# Side-chain edits in a minibinder against a Streptomyces anti-sigma factor antagonist

The target is an anti-sigma factor antagonist from Streptomyces.

Target sequence: MTSNDRADWPARLSAVHRVVDGVRIATLHGEIDYDETDILRQALLPEGQPVLPVVADMSGVTFLDSSGINVLLRISQQVSRLRIAAPTESVRRVLALVGADTVIDCHPTVEDALHA

Starting binder sequence: GLERLLDEEAAALASAARAVDEGASEEEVRRRYGRAFLLADIVADLMNDDTPPAIKARIKRINRRAFEVLQRAPPSEKAPPPSPGLREVLRLFQ

A model of the two together, with the target as the first chain:
């Protein structure tokens, strides 16, 4: 059995990203706690650069704690612009509670985030 | 150290959960949650790969409990006031 197999709980988070007109759109599904911070970071700021503005589509994110919020805040400092699109009500409440939404623009849809 | 911060976070969370269950004002609920999340942010910053597994497990349980309790609180119908942790979050950018 290989040591790098997905024997861990594979997905507390999965991520797909694409670049459209110079903007990275990262589509995220699952849960984000400490164990998922590397996956989150790689989706928003992948190795092999360039560093681009980012829209994080969080429509599939069902859990977000302070570890994930910390990554989002740090990435917002490393890219020219980070926007959150389509957060679930549960995620929106956490972002608002800690005031992260005063630093990272949140939009109800990906389309809204792209035109902001 | 870290375990003492976790004790404080758990206590702040319990206080916030009581406020929710007792129907306290939105402002009071947010104040108590703000403290719990501030402590959670400090804990997250101090965690690393060397943190003992039992401690990591406790951190994850507390943070999941915090998320669950927040979902029981009534949604805000107005623009929320700045949370108690807002200045600390903004300080991270300096």
């Amino acid at each position: 059995m290989t040591s790098n197999d997905r024997a861990d709980w594979p997905a507390r988070l999965s991520a797909v990203h694409r670049v459209v007109d110079g903007v990275r759109i990262a589509t995220l599904h699952g849960e984000i706690d400490y164990d998922e911070t590397d996956i989150l970071r790689q989706a928003l700021l992948p190795e092999g650069q360039p560093v681009l503005p980012v829209v994080a589509d969080m429509s599939g994110v069902t859990f977000l704690d302070s570890s994930g919020i910390n990554v989002l805040l740090r990435i917002s400092q490393q890219v020219s612009r980070l926007r959150i699109a389509a957060p679930t009500e549960s995620v929106r409440r956490v972002l608002a509670l800690v005031g992260a939404d005063t630093v990272i623009d949140c939009h109800p849809t990906v389309e809204d985030a792209l035109h902001a | 150290g870290l375990e003492r911060l976790l004790d404080e976070e758990a206590a702040a969370l319990a206080s916030a959960a009581r406020a929710v269950d007792e129907g306290a004002s939105e402002e009071e609920v947010r104040r108590r949650y703000g403290r719990a999340f501030l402590l959670a942010d400090i804990v997250a910053d101090l965690m690393n790969d060397d943190t003992p597994p039992a401690i990591k497990a406790r951190i994850k349980r507390i943070n999941r409990r915090a998320f669950e309790v927040l979902q029981r609180a009534p949604p805000s119908e107005k623009a929320p006031p700045p949370s108690p942790g807002l200045r600390e979050v903004l300080r991270l950018f300096q």

All structures and outcomes described here are computed predictions, and none has been measured.

1. The first step is V89A, in helix 4 of the binder, where the valine only grazes target L73. The ranking is about the same, and the starting design stays. Alanine makes no lasting contact and binder L86 leaves target G99, which suggests that neither contact contributes much.

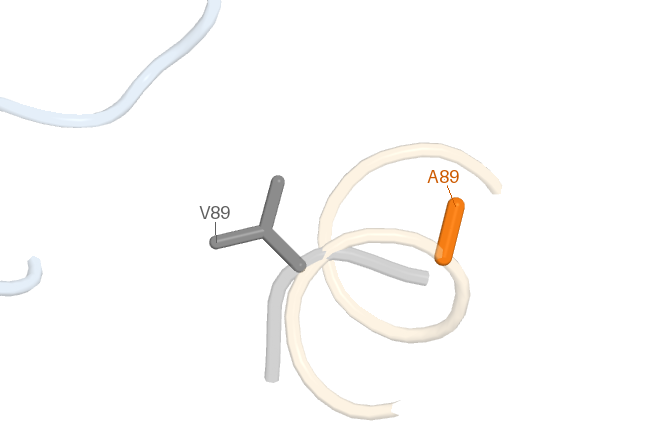
V89A with the old binder overlaid on the new pose, the old side chain gray and the new orange; target residues, elsewhere blue, are too distant to be drawn. Dashes in these pictures mark polar contacts in a single prediction; some don't hold up in repeat predictions, and the text doesn't count them.

2. M47Q replaces a loop methionine that rests against target Y34. The variant ranks better and becomes the best design so far. Q47 keeps the packing and adds a hydrogen bond from its backbone to Y34, while the pose shifts and binder K60 forms a salt bridge with target D33. The gain may owe more to this repositioning than to the glutamine side chain.

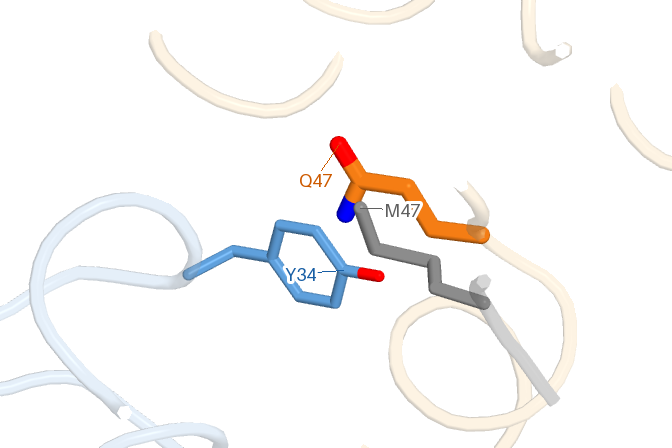
M47Q beside target Y34.

3. I59Y/F93H changes residues in helices 3 and 4, neither in steady contact with the target at this stage. The pair is predicted to be advantageous and is carried forward. Y59 lies against target Y34, and H93 against target N70 and R74. The pose moves again, giving binder D45 a salt bridge to target R74 but costing the two polar contacts gained in step 2. A broader interface may explain the result, though neither edit can be credited alone.

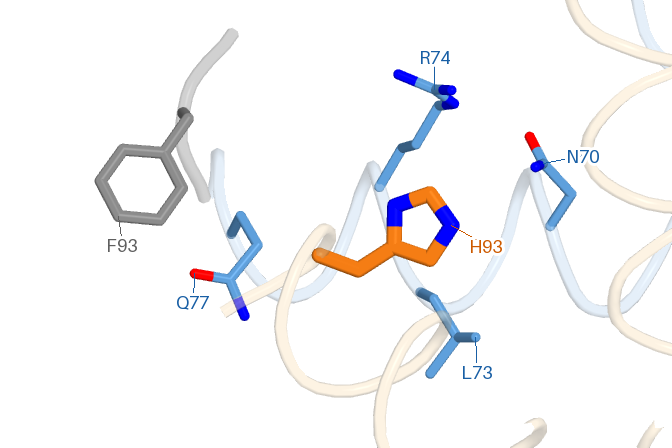
F93H with target N70, L73, R74 and Q77, the old binder overlaid on the new pose.

4. D41S alters a helix 2 aspartate that hydrogen-bonds to target N70. The edit is predicted to strengthen binding and is kept. Serine preserves the bond, and binder Y33 gains one to target S66. A small neutral hydroxyl plausibly serves N70 without the cost of stripping water from a charged group.

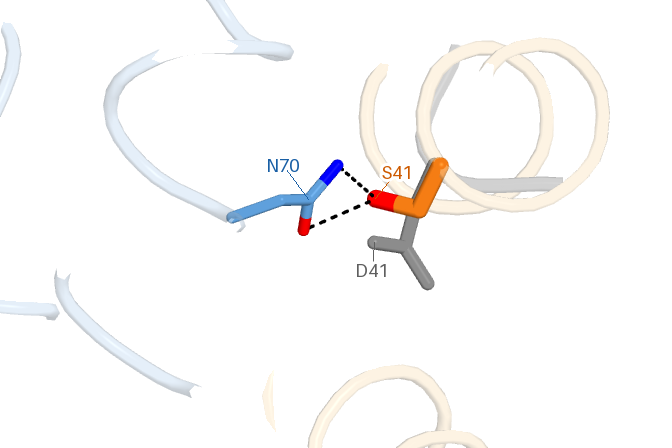
D41S beside target N70.

5. Y33F/L70F removes the hydroxyl from Y33 in helix 2, which bonds to target S66 and touches V98, and enlarges L70 in helix 3, which meets target V94 and L97. The ranking hardly moves, so neither edit is adopted. F33 contacts target L97, and F70 spans target V94, L97 and V98. The added packing may be offset by lost hydrogen bonds.

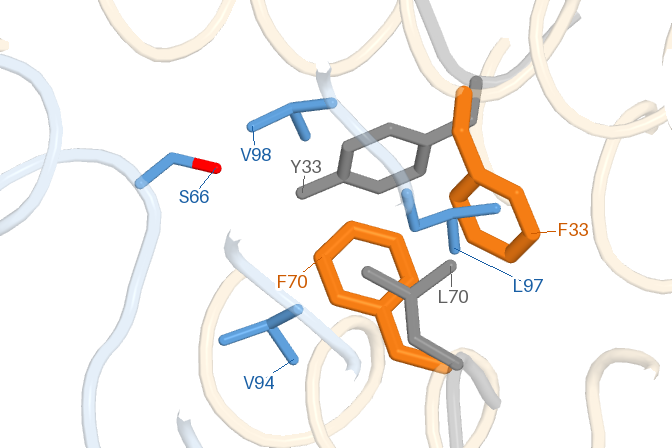
Y33F/L70F with target S66, V94, L97 and V98.

6. H93L replaces the helix 4 histidine lying across target N70, L73 and R74. It is predicted to be tolerated without gain, and histidine stays. Leucine covers the same residues and bonds to R74 through its backbone, suggesting that this site does not specifically need an imidazole ring.

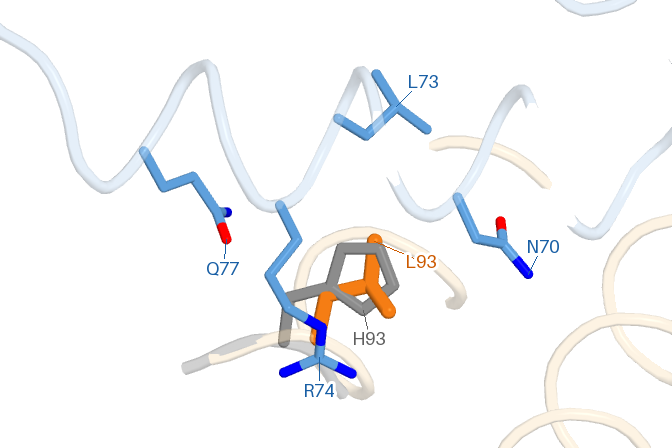
H93L with target N70, L73, R74 and Q77.

7. A40L/L86F enlarges A40 in helix 2, which brushes target S66, and L86 in helix 4, which sits against target L73 and G99. The variant ranks far worse and is discarded. L40 still scarcely reaches S66, while F86 adds target V98, A100 and V103. Binder R30 and Y33 lose hydrogen bonds, although others form elsewhere. The extra bulk may disturb how the helices sit, but either edit could be responsible.

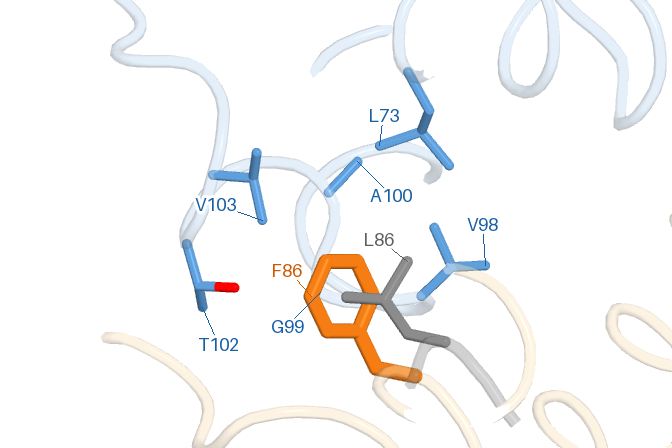
L86F with target L73, V98, G99, A100, T102 and V103.

8. Q47M restores the original loop residue in place of a glutamine that now only packs against target Y34. The two rank about equally, and Q47 remains. Methionine also touches Y34, as binder K60 now does. This fits the idea that the earlier benefit of glutamine depended on the pose.

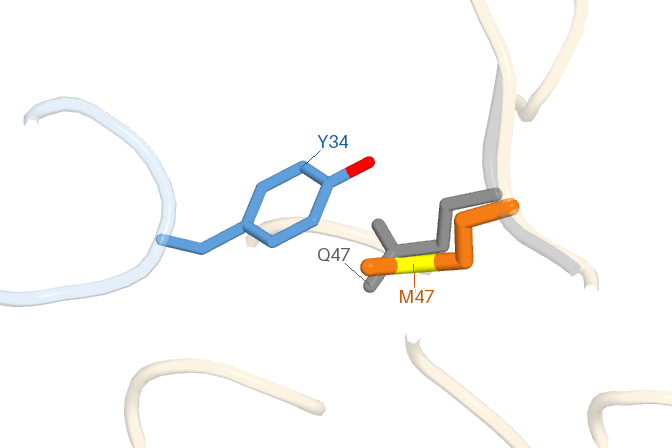
Q47M beside target Y34.

9. R72F/L86G changes a helix 3 arginine at the fringe of target R93 and removes the leucine side chain that contacts target L73 and G99. The pair is predicted to be tolerated, with no advantage, and is not kept. F72 remains peripheral, and G86 only skims target L97 and V98. New packing of binder F37 against target V94 and L97 may compensate.

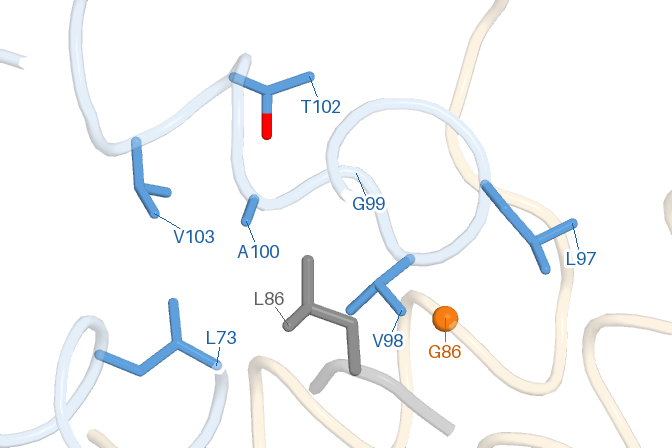
L86G with target L73, L97, V98, G99, A100, T102 and V103.

10. S83D puts a charge on a loop position in marginal contact with target V98. The ranking is essentially unchanged, and serine stays. Aspartate finds no stable partner, so the position probably lies outside the working interface.

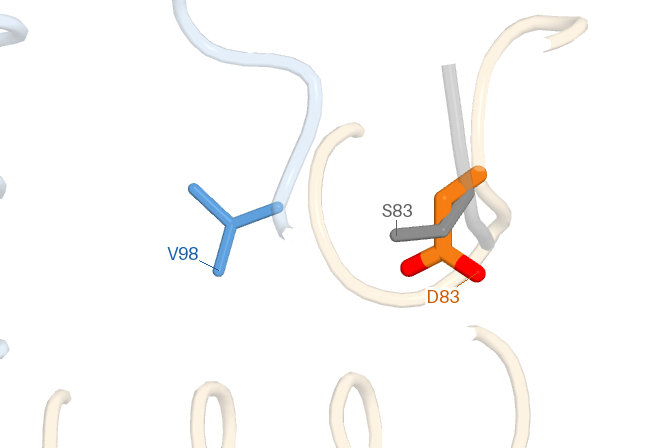
S83D near target V98.

11. N63E/P75V changes a helix 3 asparagine resting on target D65 and a loop proline that grazes target R93. Together the edits are predicted to strengthen binding, and both enter the best design so far. E63 hydrogen-bonds to the backbone and side chain of target S66, V75 meets target R93 and L97, and binder R64 gains a salt bridge to target D33. These gains apparently outweigh placing E63 near the like charge of D65, though the two edits are not separated.

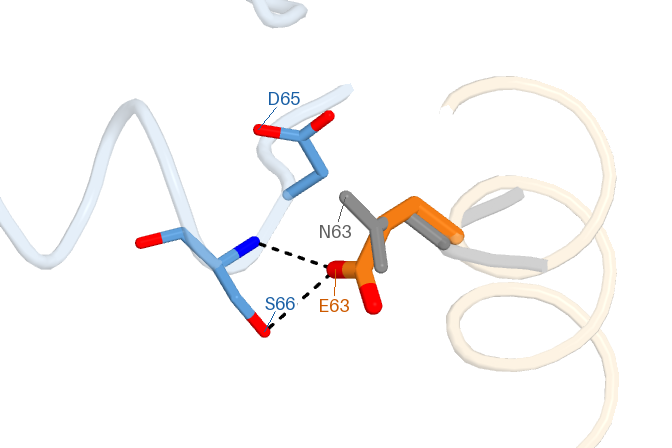
N63E with target D65 and S66.

12. V75W enlarges the loop valine touching target R93 and L97. It ranks about level, and valine is retained. Tryptophan lies along target R92, R93 and A96, while binder L70 and A73 each lose a contact, so the ring seems merely to trade one set of interactions for another.

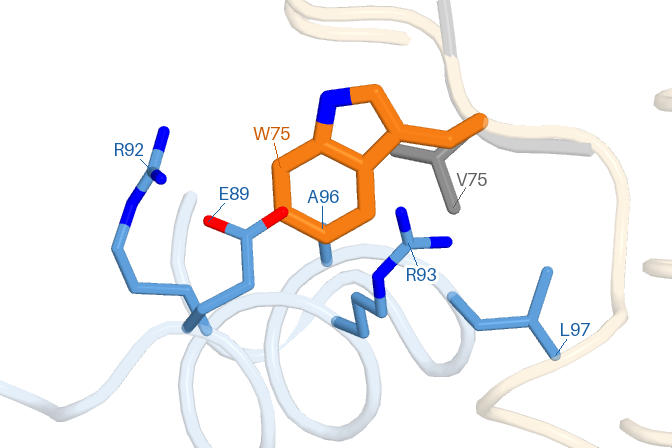
V75W with target E89, R92, R93, A96 and L97.

13. R64V removes a helix 3 arginine that forms salt bridges with target E31 and D33, rests on target F63 and lies near target R12. The edit is predicted to be tolerated but is not adopted. Valine keeps only the F63 contact. Relief of repulsion from R12 may balance the lost salt bridges.

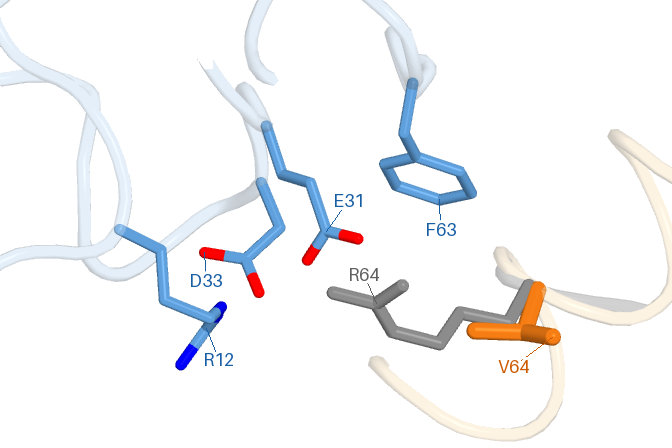
R64V with target R12, E31, D33 and F63.

14. E63Y replaces the glutamate that sits beside target D65 and bonds to target S66. It is predicted to be severely damaging and is rejected. Tyrosine touches both residues but makes neither bond to S66, and binder L70 and Q71 lose bonds to target R93 and S90, respectively. Hydrogen bonding here appears to matter more than avoiding the neighbouring negative charge.

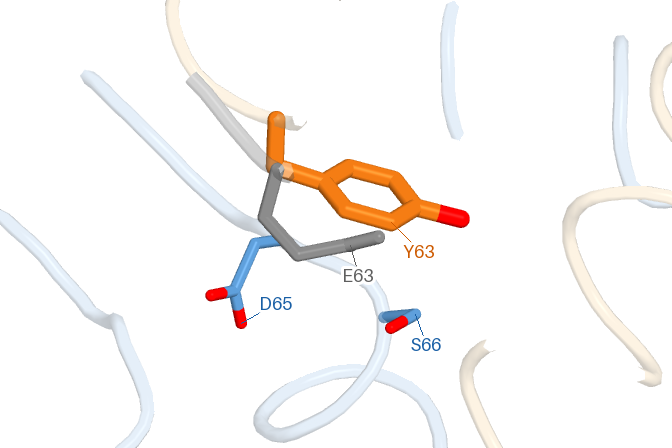
E63Y with target D65 and S66.

15. Q71Y changes a helix 3 glutamine that hydrogen-bonds to target S90 and, through its own backbone, to target R93. The variant ranks about the same, leaving Q71 in place. Tyrosine retains only a glancing contact with R93. Binder Y33 and F67 gain some packing, but the contacts do not clearly explain why the lost bonds cost so little.

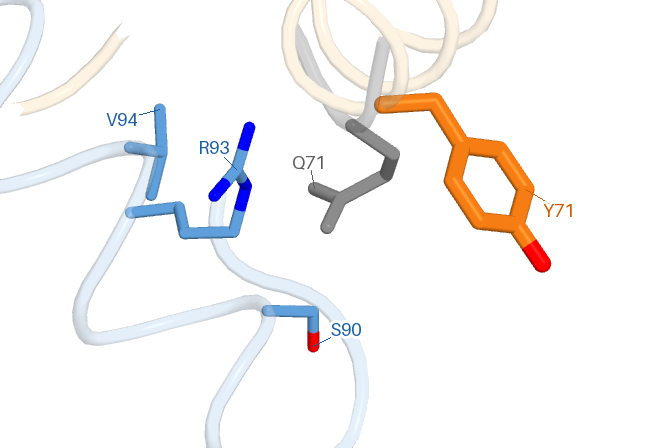
Q71Y with target S90, R93 and V94.

16. A44N/Y59F alters A44 in helix 2, which touches target S67, and Y59 in helix 3, which touches target Y34 and S67. The predicted effect is neutral, and neither edit is kept. N44 bonds to S67 and reaches Y34, while F59 holds only Y34. The new bond may be cancelled by the loss of that between binder Y33 and target S66.

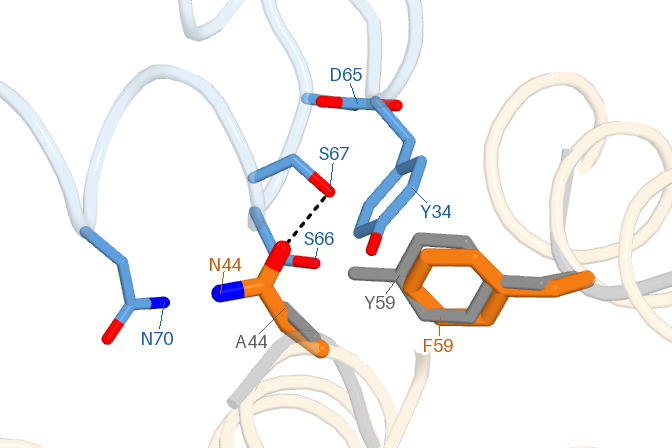
A44N/Y59F with target Y34, D65, S66, S67 and N70.

17. L70S shrinks the helix 3 leucine that packs against target V94 and L97 and bonds through its backbone to target R93. The variant ranks better and becomes the best design so far. Serine touches only V94, but binder Y33, S41 and L90 gain packing against target L97, N70 and V103, respectively. A smaller residue may let the rest of the binder settle closer, consistent with the lack of gain from the pair containing F70.

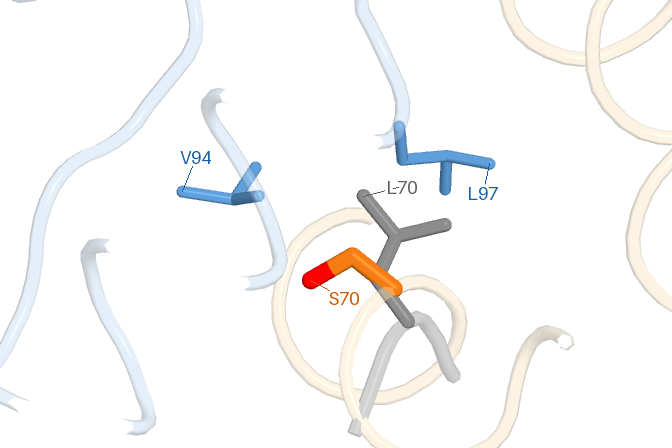
L70S with target V94 and L97.

18. F67W/H93L enlarges the helix 3 phenylalanine lying on target F63, S90 and V94, and replaces the histidine that covers target N70, L73 and R74 and now bonds to N70. The ranking holds steady, and the pair is not adopted. W67 additionally reaches target T62, L64 and V91. L93 keeps the packing and bonds to R74 through its backbone, but both this position and binder D45 lose their bonds to N70, perhaps offsetting the larger aromatic surface.

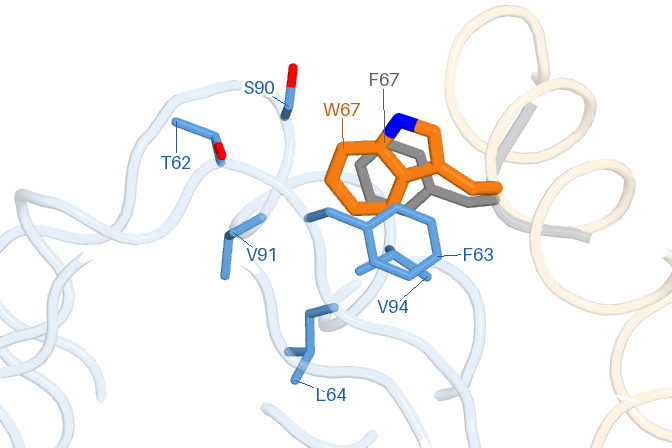
F67W with target T62, F63, L64, S90, V91 and V94.

The best design overall is that of step 17, D41S/M47Q/I59Y/N63E/L70S/P75V/F93H. It ranks far better than the start, and its interface is predicted with confidence.

Final binder sequence: GLERLLDEEAAALASAARAVDEGASEEEVRRRYGRAFLLASIVADLQNDDTPPAIKARYKRIERRAFEVSQRAPVSEKAPPPSPGLREVLRLHQ

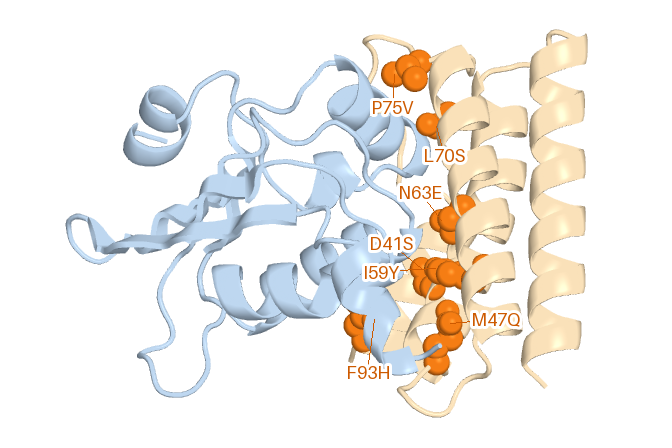
The final complex, with the target pale blue, the binder pale orange and side chains that differ from the start as orange spheres.

The predictions favor a binder that covers the target's hydrophobic surface while satisfying the polar residues beside it. Aromatic residues at binder positions 33, 37 and 67 cover target F63, I69, L73, V94, L97 and V98, with binder L86 and L90 alongside. Target Y34 is met by an aromatic ring at binder position 59 and glutamine or methionine at 47.

Among polar contacts, the clearest preference is for glutamate at binder position 63, accepting hydrogen bonds from target S66. Serine is favored over aspartate at 41, facing target N70, and over leucine at 70, facing target V94. Binder D45 pairs with target R74, which histidine or leucine at 93 can also cover. Binder positions 64, 71, 75, 83 and 89 tolerate the alternatives tried.

The predictions argue against tyrosine at binder position 63 and against enlarging 40 and 86 together. Tryptophan at 75, or at 67 alongside L93, brings no predicted gain, so touching more of this target is not enough to improve a design.